Designing a minibinder against a GreA/GreB family elongation factor

A surface that mixes oily side chains with charges and exposed backbone poses an awkward chemical problem, because a binder has to cover the nonpolar parts without stranding polar groups away from water. The site considered here, on a GreA/GreB family elongation factor from Cytophagales, was such a surface. Variants of a 71-residue helical minibinder were ranked against it, each compared with the best design so far, called the parent. All structures and effects came from computation, and none was measured in an experiment.

Target sequence: MEASASFVQINKKSKSNNYTIMKYNQIILEEMEFQFIQNLVKKFLASDETQNEAWIIKLTNELSNAIVKRENEMPVDVIKIGSKVDVETPYGRRNNIILVKPTEKNINENKISLLSPMGSALIGYAKGDEVDWDLPKGKSTIKILNVVN

Starting binder: MTKEELKELYEFSKNMTDFQFEDALFIFQKLLQKAKEERGKLTEDEEKLLKAFSGGRKALKYALKKILEEQ

A model of the two together, with the target as the first chain:
């Protein structure tokens, strides 16, 4: 029936005064990744360096509302640590991004850190989603074009 | 890149943290790519910016400041 196909597609309903396309309505994280990211964010926020920046506040809120699943229950279209992702940004398309832990970042290999505005915006989102990309100058939107797990 | 784009990037670079540097690098690369496509080559100043990417956040900020001072 059309309902099951519509569930897989973009959720058109906007919330309150904000419009986002978010297939699963919350980020989805694997159990062990959830625990890792929670601890990572806790340590980061304890450091005093960037507590008021929009991108880390957004990630913190998303973690509090995340759907946590076992590995074998993870949807194939959800971005995880290690996912290869293609995105569209206001500055152009960025292909073959590999989302990694902060210690594994490497610009020459297109490995972006989870603890960055773009990396934090992507984790747990699905192919087809539109996500807020919070920069010091202001907010932009990234469209997730493809996810390879 | 236009002078206005350089000023905006310099203002961004003044408050940028190490965590935001990767995002800034992507933006700069796209702006330089656009400039190269429009003119066929990068200017001497734009080549300096490209070089500064490998030197980290401080090198990039310094390069932008120097370019803007030269007008």
């Amino acid at each position: 029936m059309e309902a099951s196909a519509s569930f897989v597609q973009i959720n058109k309903k906007s919330k309150s005064n904000n419009y986002t396309i978010m297939k699963y309505n919350q980020i989805i994280l694997e159990e062990m990744e959830f625990q890792f990211i929670q601890n990572l964010v806790k340590k980061f926020l304890a450091s005093d360096e960037t507590q008021n920046e929009a991108w880390i506040i957004k990630l913190t809120n998303e973690l509090s509302n995340a759907i946590v699943k076992r590995e074998n229950e993870m949807p194939v279209d959800v971005i995880k640590i290690g996912s290869k992702v293609d995105v569209e940004t206001p500055y152009g398309r960025r292909n073959n991004i590999i989302l990694v832990k902060p210690t594994e970042k490497n610009i020459n290999e297109n490995k972006i850190s989870l603890l960055s505005p773009m990396g934090s915006a992507l984790i747990g989102y699905a192919k087809g989603d539109e996500v807020d990309w919070d920069l010091p100058k202001g907010k932009s939107t990234i469209k997730i074009l493809n996810v390879v797990n | 890149m236009t002078k206005e784009e350089l000023k905006e990037l310099y203002e961004f670079s003044k408050n940028m943290t190490d965590f935001q540097f990767e995002d800034a690098l992507f933006i700069f690369q796209k702006l330089l790519q656009k400039a190269k496509e429009e003119r066929g080559k990068l200017t001497e100043d734009e080549e300096k910016l490209l070089k500064a990417f490998s030197g980290g956040r401080k090198a990039l900020k310094y390069a932008l400041k120097k370019i803007l001072e030269e007008q």

In the starting model, the binder's second helix supplied most of the interface. Its F19 lay against target F44, W55 and L115, its D23 against target P117, M118 and W133, and its F26 against target T89, R94, M118 and W133. From the first helix, E8 and F12 reached target K137 and P136, respectively.

Round 1 combined L25F and F26R in the second helix, and predicted binding was far weaker. In the parent, L25 touched target I107 and F26 occupied the patch around target M118 and W133. The variant could not be placed reliably, so its contacts were unknown. Arginine would bring a positive charge to a largely nonpolar patch beside target R94, a plausible cost, although L25F may have contributed.

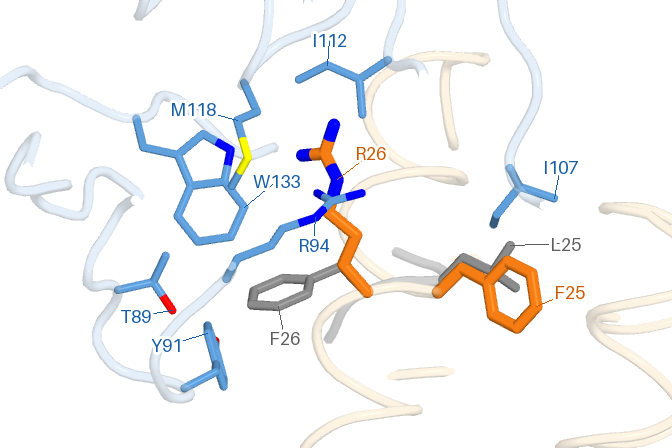
F26R and L25F overlaid on the parent's pose near target R94, I107, M118 and W133, with old side chains gray, new ones orange and target residues blue. In every panel, a dashed line is a polar contact in that particular model; the text goes by what most predictions agree on, which may be fewer bonds.

Round 2 paired T17Y with D23M and was predicted to impair binding severely. T17, in the loop between the first two helices, had rested on target T50. D23 had accepted hydrogen bonds from the target's M118 backbone and W133 side chain. No dependable pose emerged, but methionine would be a poor replacement for a carboxylate facing those donors.

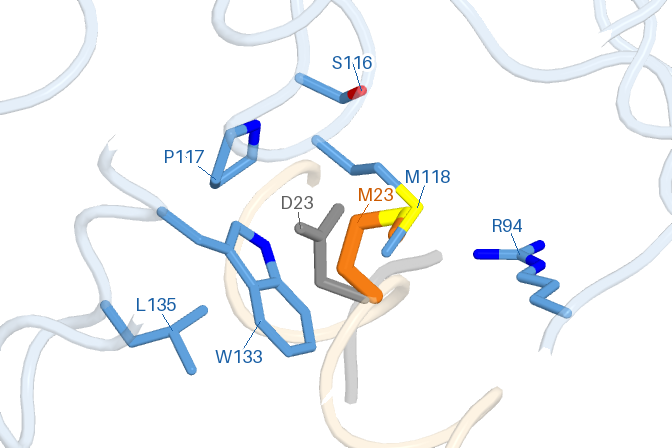
D23M overlaid on the parent's pose beside target P117, M118 and W133.

With F26Q and K30L in round 3, predicted affinity decreased. K30 had lain along target Y91 and hydrogen-bonded to the backbone of target R93. Leucine cannot make that bond, and glutamine lacks the broad nonpolar face of F26. Either loss could have mattered, and the variant's position was too uncertain to tell.

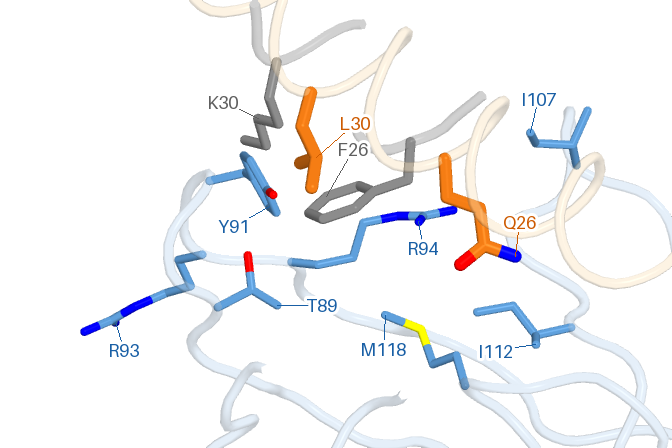
F26Q and K30L with target Y91, R93, R94 and M118.

Round 4 tried E8Q and K30F, and the predicted effect was negative. The model again gave no trustworthy arrangement. On chemical grounds, glutamine would give up the salt bridge from E8 to target K137, and phenylalanine the hydrogen bond from K30 to the target backbone.

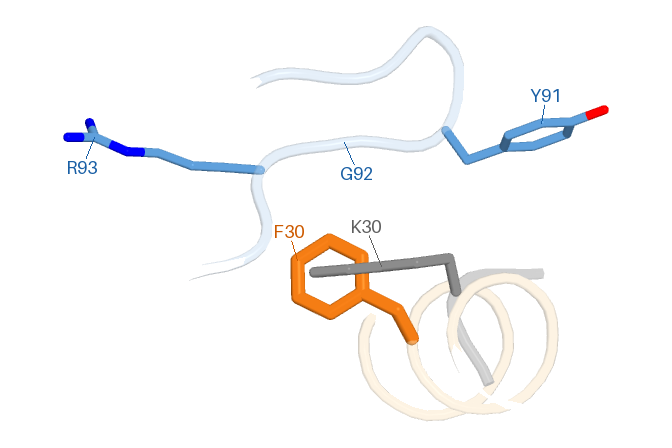
K30F superimposed on the parent's pose next to target Y91, G92 and R93.

Round 5 made the single substitution A24F, which was expected to enhance affinity. Neither alanine nor phenylalanine at this second-helix position kept a steady hold on the target. Elsewhere, binder E8 gained packing against target Y91, and binder I27 against target L135. The ring may have acted indirectly, since its own contacts did not explain the gain. This variant became the parent.

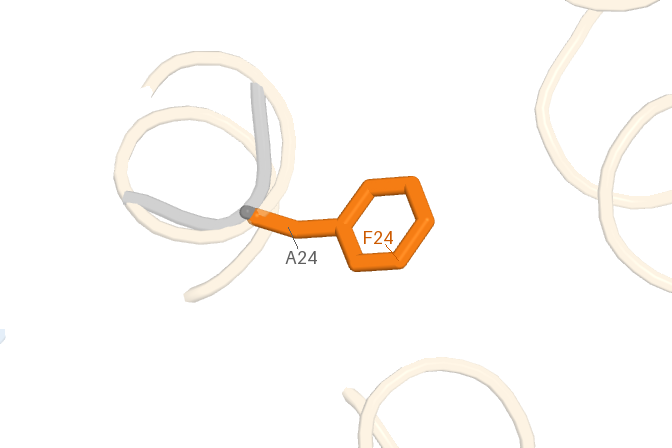
A24F, with no target residue near enough to be drawn.

In round 6, F12M and D23E together made predicted binding much weaker. The substitutions removed the ring that had rested on target P136 and lengthened the acid that had met target M118 and W133. Without a reliable pose, this round alone could not separate their effects.

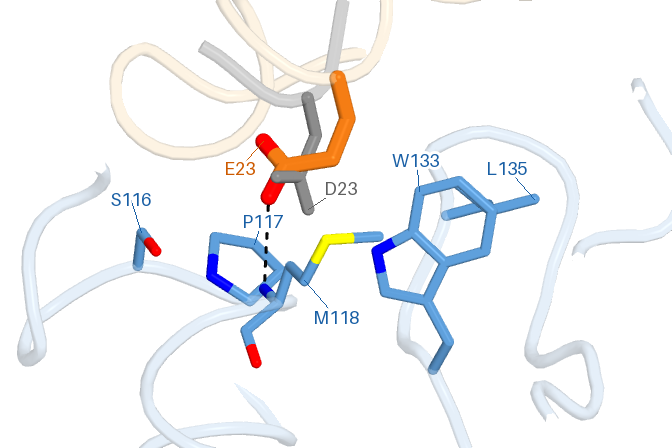
D23E beside target P117, M118, W133 and L135.

Round 7 tested D23E alone, and predicted affinity decreased sharply. The binder had no well-defined placement, and this substitution was evidently sufficient for a large loss without F12M. Glutamate keeps the charge of aspartate but adds a methylene group, which suggested that the hydrogen bonds to target M118 and W133 depended on the carboxylate sitting at just that distance from the helix.

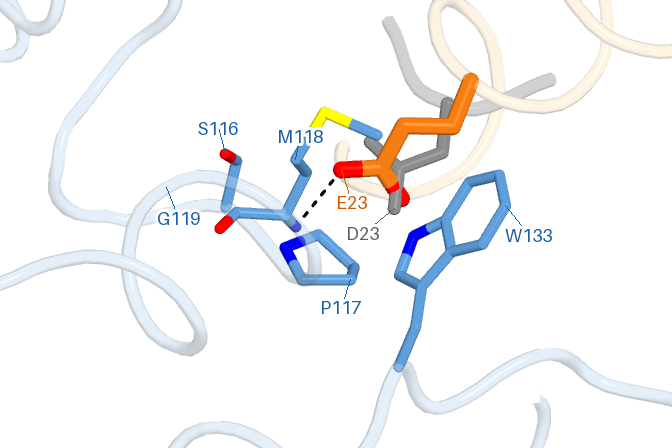
D23E with target S116, P117, M118, G119 and W133.

Round 8 introduced E22D and L25K in the second helix and was predicted to improve binding. E22 had packed against target K105 and hydrogen-bonded to the backbone of target S113, whereas the shorter D22 formed a salt bridge with K105. K25 only grazed target I107, where leucine had packed. The binder also shifted, bringing its T17 to target E53 and moving its F19 from target L115 toward P117. The new charge pair was a reasonable explanation, but neither substitution was tested alone. Both were carried forward.

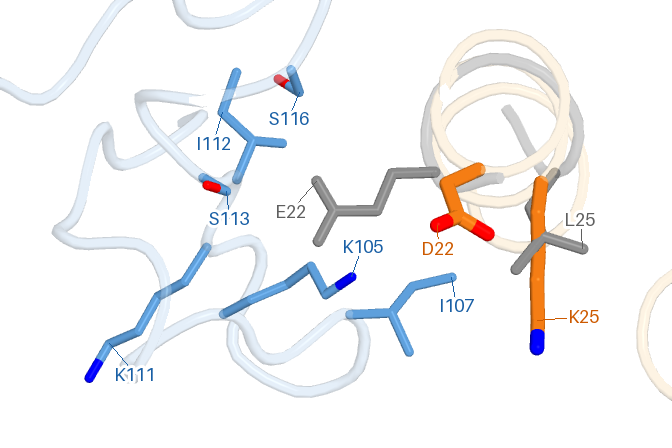
E22D and L25K near target K105, I107 and S113.

For D23N and L31M in round 9, the predicted effect was strongly negative. L31 had made only glancing contact with target Y91 and R94, while D23 still held target M118 and W133. The variant's pose was unresolved. Asparagine is close to aspartate in size but is neutral and trades an acceptor oxygen for a donor group, which made D23N the likelier cause.

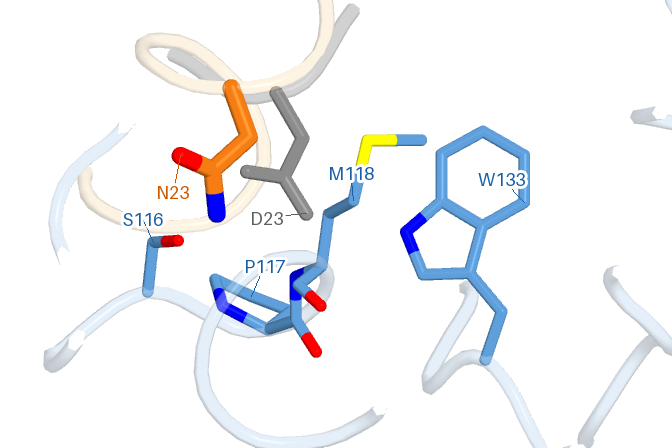
D23N overlaid on the parent's pose beside target S116, P117, M118 and W133.

Round 10 brought T17K and F28N, and predicted binding was essentially unchanged. K17 gave up threonine's hydrogen bond to target E53 and merely brushed target E49, while N28 lost the packing that F28 had made on target Y91. The binder shifted and gained salt bridges from its D18 to target K105 and its D22 to target R94. These gains may have offset the losses, and the parent was kept.

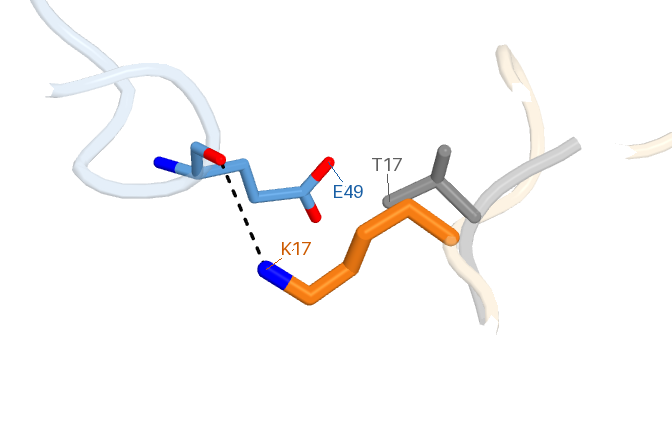
T17K near target E49, with the parent laid onto the variant's pose.

Round 11 combined Q20M and L31F, which were expected to reduce affinity greatly. In this parent, Q20 hydrogen-bonded to the backbone and side chain of target D134, but methionine only skimmed target P117. F31 gained packing on target Y91, yet binder D23 lost its hydrogen bond to target W133. The added nonpolar contact apparently did not repay the lost polar bonds.

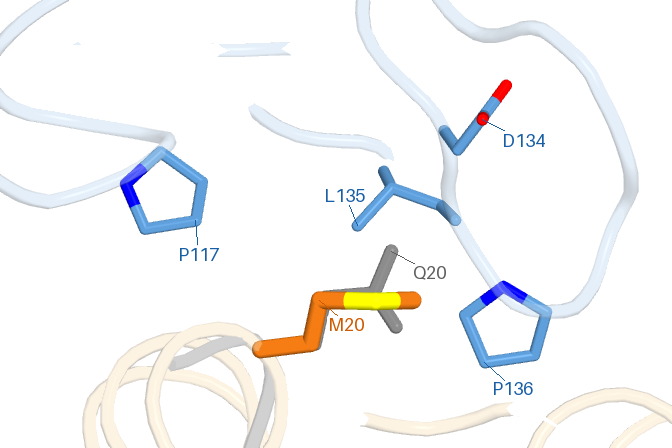
Q20M with target P117, D134, L135 and P136.

In round 12, with F28V and K30N, predicted affinity increased. V28 let go of target Y91. K30 had by then only packed against target R94, whereas N30 touched both Y91 and R94 and hydrogen-bonded to R94 and the target's G92 backbone. The pose shifted, restoring the packing of binder E8 on target Y91 and K137, and of binder F19 on target L115. A short, neutral amide that both donates and accepts probably suited this arginine-flanked loop better than lysine, although V28 may have helped the binder settle. The pair passed into the new parent.

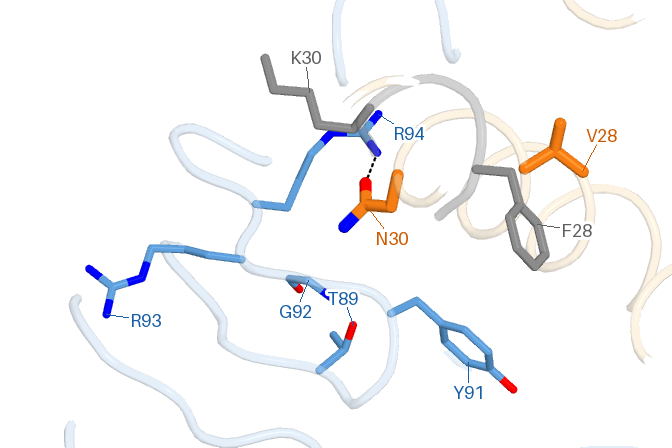
K30N and F28V near target Y91, G92 and R94, with the earlier binder laid onto the variant's pose.

Round 13 substituted Q29F and N30H, and predicted binding was weaker. F29 exchanged glutamine's hydrogen bond to target R94 for packing on target I107. H30 kept a bond to R94 but not to the target's G92 backbone, and binder F26 lost contact with target T89 and W133. The bulkier pair may have disturbed the seating of the helix.

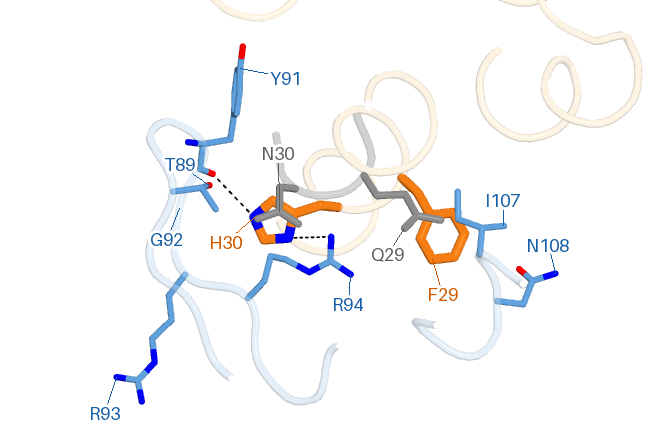
N30H and Q29F with target G92, R94 and I107.

Round 14, with E8N and L31I, was predicted to impair binding. E8 had hydrogen-bonded to target Y91 and formed a salt bridge with target K137, but the shorter, uncharged N8 scarcely reached K137. Isoleucine packed on Y91 as leucine had, so the change at binder position 8 seemed the more likely cause.

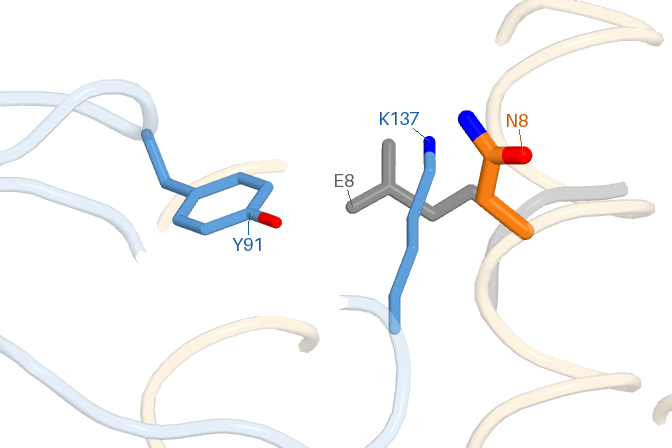
E8N beside target Y91 and K137.

F19Y and K34Q followed in round 15, and the predicted effect was negative. Y19 retained target F44, W55 and L115 but lost target T50, while binder position 34 stayed at the fringe of the interface. A hydroxyl may have been unwelcome in this mostly nonpolar patch, though the small contact changes did not establish that.

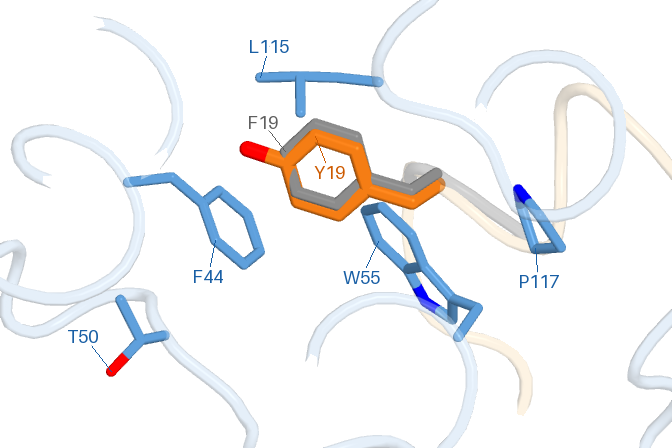
F19Y among target F44, T50, W55 and L115.

Round 16 paired T17S with F26E, and predicted affinity fell steeply. S17 hydrogen-bonded to target E53, where threonine had only packed. E26 formed a salt bridge with target R94 and touched target I107 and I112, but lost the ring's contacts with target T89, I97, M118 and W133. Binder Q29 and N30 also lost hydrogen bonds, to target R94 and G92 respectively. A new salt bridge thus seemed poor compensation for leaving a hydrophobic patch uncovered.

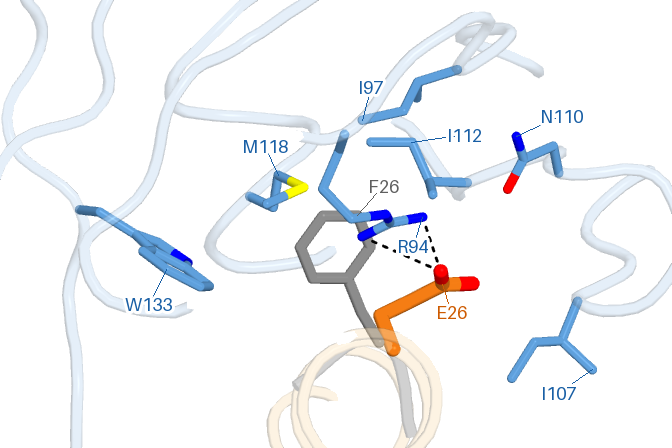
F26E with target R94, I97, I107, M118 and W133.

Round 17 made E8T alone, and predicted binding was far weaker. Threonine hardly reached target Y91 and made neither the hydrogen bond to it nor the salt bridge to target K137. Farther away, binder F19 lost target L115 and binder F26 lost target I97. This suggested that the glutamate on the first helix helped to position the second helix too.

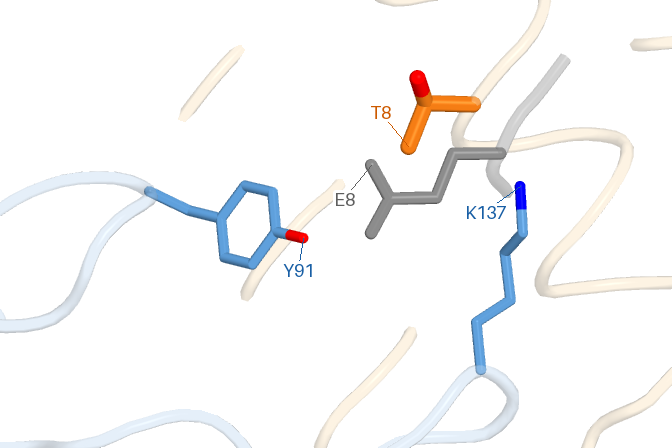
E8T next to target Y91 and K137.

Round 18 combined E8D and N30H and was expected to reduce affinity. D8 kept the hydrogen bond and packing with target Y91 but had no salt bridge to target K137, presumably for lack of reach. H30 bonded to the target's Y91 backbone instead of G92 and R94, and binder F26 lost target T89, I107 and W133. Both histidine variants had therefore loosened F26, although neither isolated N30H.

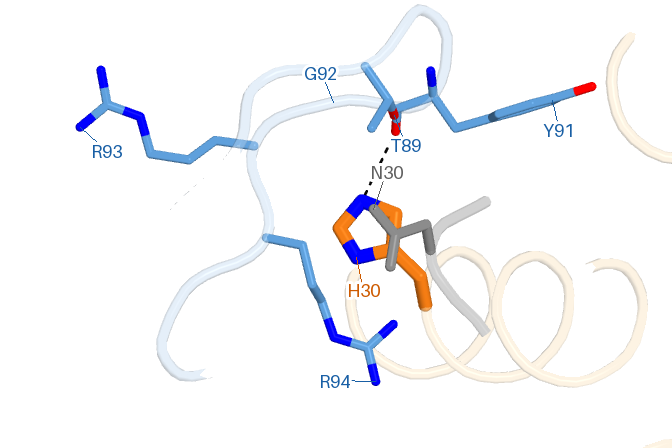
N30H near target Y91, G92 and R94.

Round 19 tried E8V and Q29I, with a strongly negative predicted effect. V8 still packed against target Y91, and I29 against target I107, but the polar links from these positions to target Y91, K137 and R94 were gone. Extra packing by binder F12 apparently could not replace them.

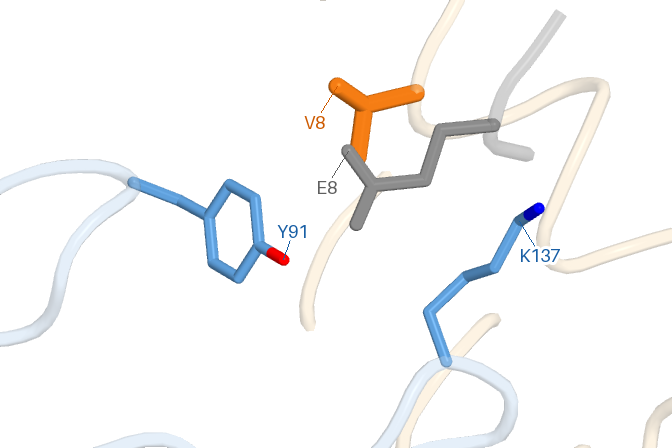
E8V with target Y91 and K137.

The best design overall was the variant from round 12, which carried E22D, A24F, L25K, F28V and K30N. Its predicted binding was far stronger than that of the start, and its interface was modelled with confidence.

Final binder: MTKEELKELYEFSKNMTDFQFDDFKFIVQNLLQKAKEERGKLTEDEEKLLKAFSGGRKALKYALKKILEEQ

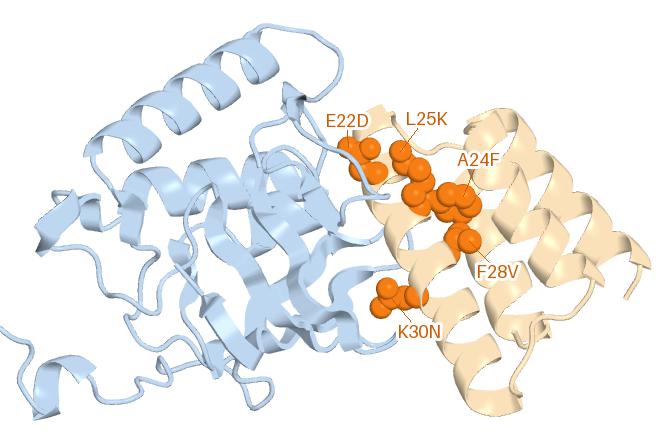
The final complex, with the target pale blue, the binder pale orange and the side chains that differ from the start as orange spheres.

Taken together, the predictions favored a binder helix with an aspartate flanked by aromatic rings on neighboring turns. F19 covered target F44, W55 and L115, and F26 covered the patch around target I97, M118 and W133. Between them, D23 accepted hydrogen bonds from the target's M118 backbone and W133. Around this core, the favored side chains were a long acid at binder position 8 for target Y91 and K137, a short acid at 22 for target K105, and amides at 29 and 30 for target R94 and the G92 backbone. Phenylalanine at 24 helped without a clear contact of its own, while the support for D22, K25, V28 and N30 came only from paired substitutions.

The predictions argued most directly against lengthening binder D23 or replacing binder E8 with threonine, and every other variant altered at either position also lost ground. With less certainty, because the substitutions came in pairs, they disfavored polar or charged residues at 26, tyrosine at 19, bulky or nonpolar residues at 30, and nonpolar replacements for the glutamines at 20 and 29.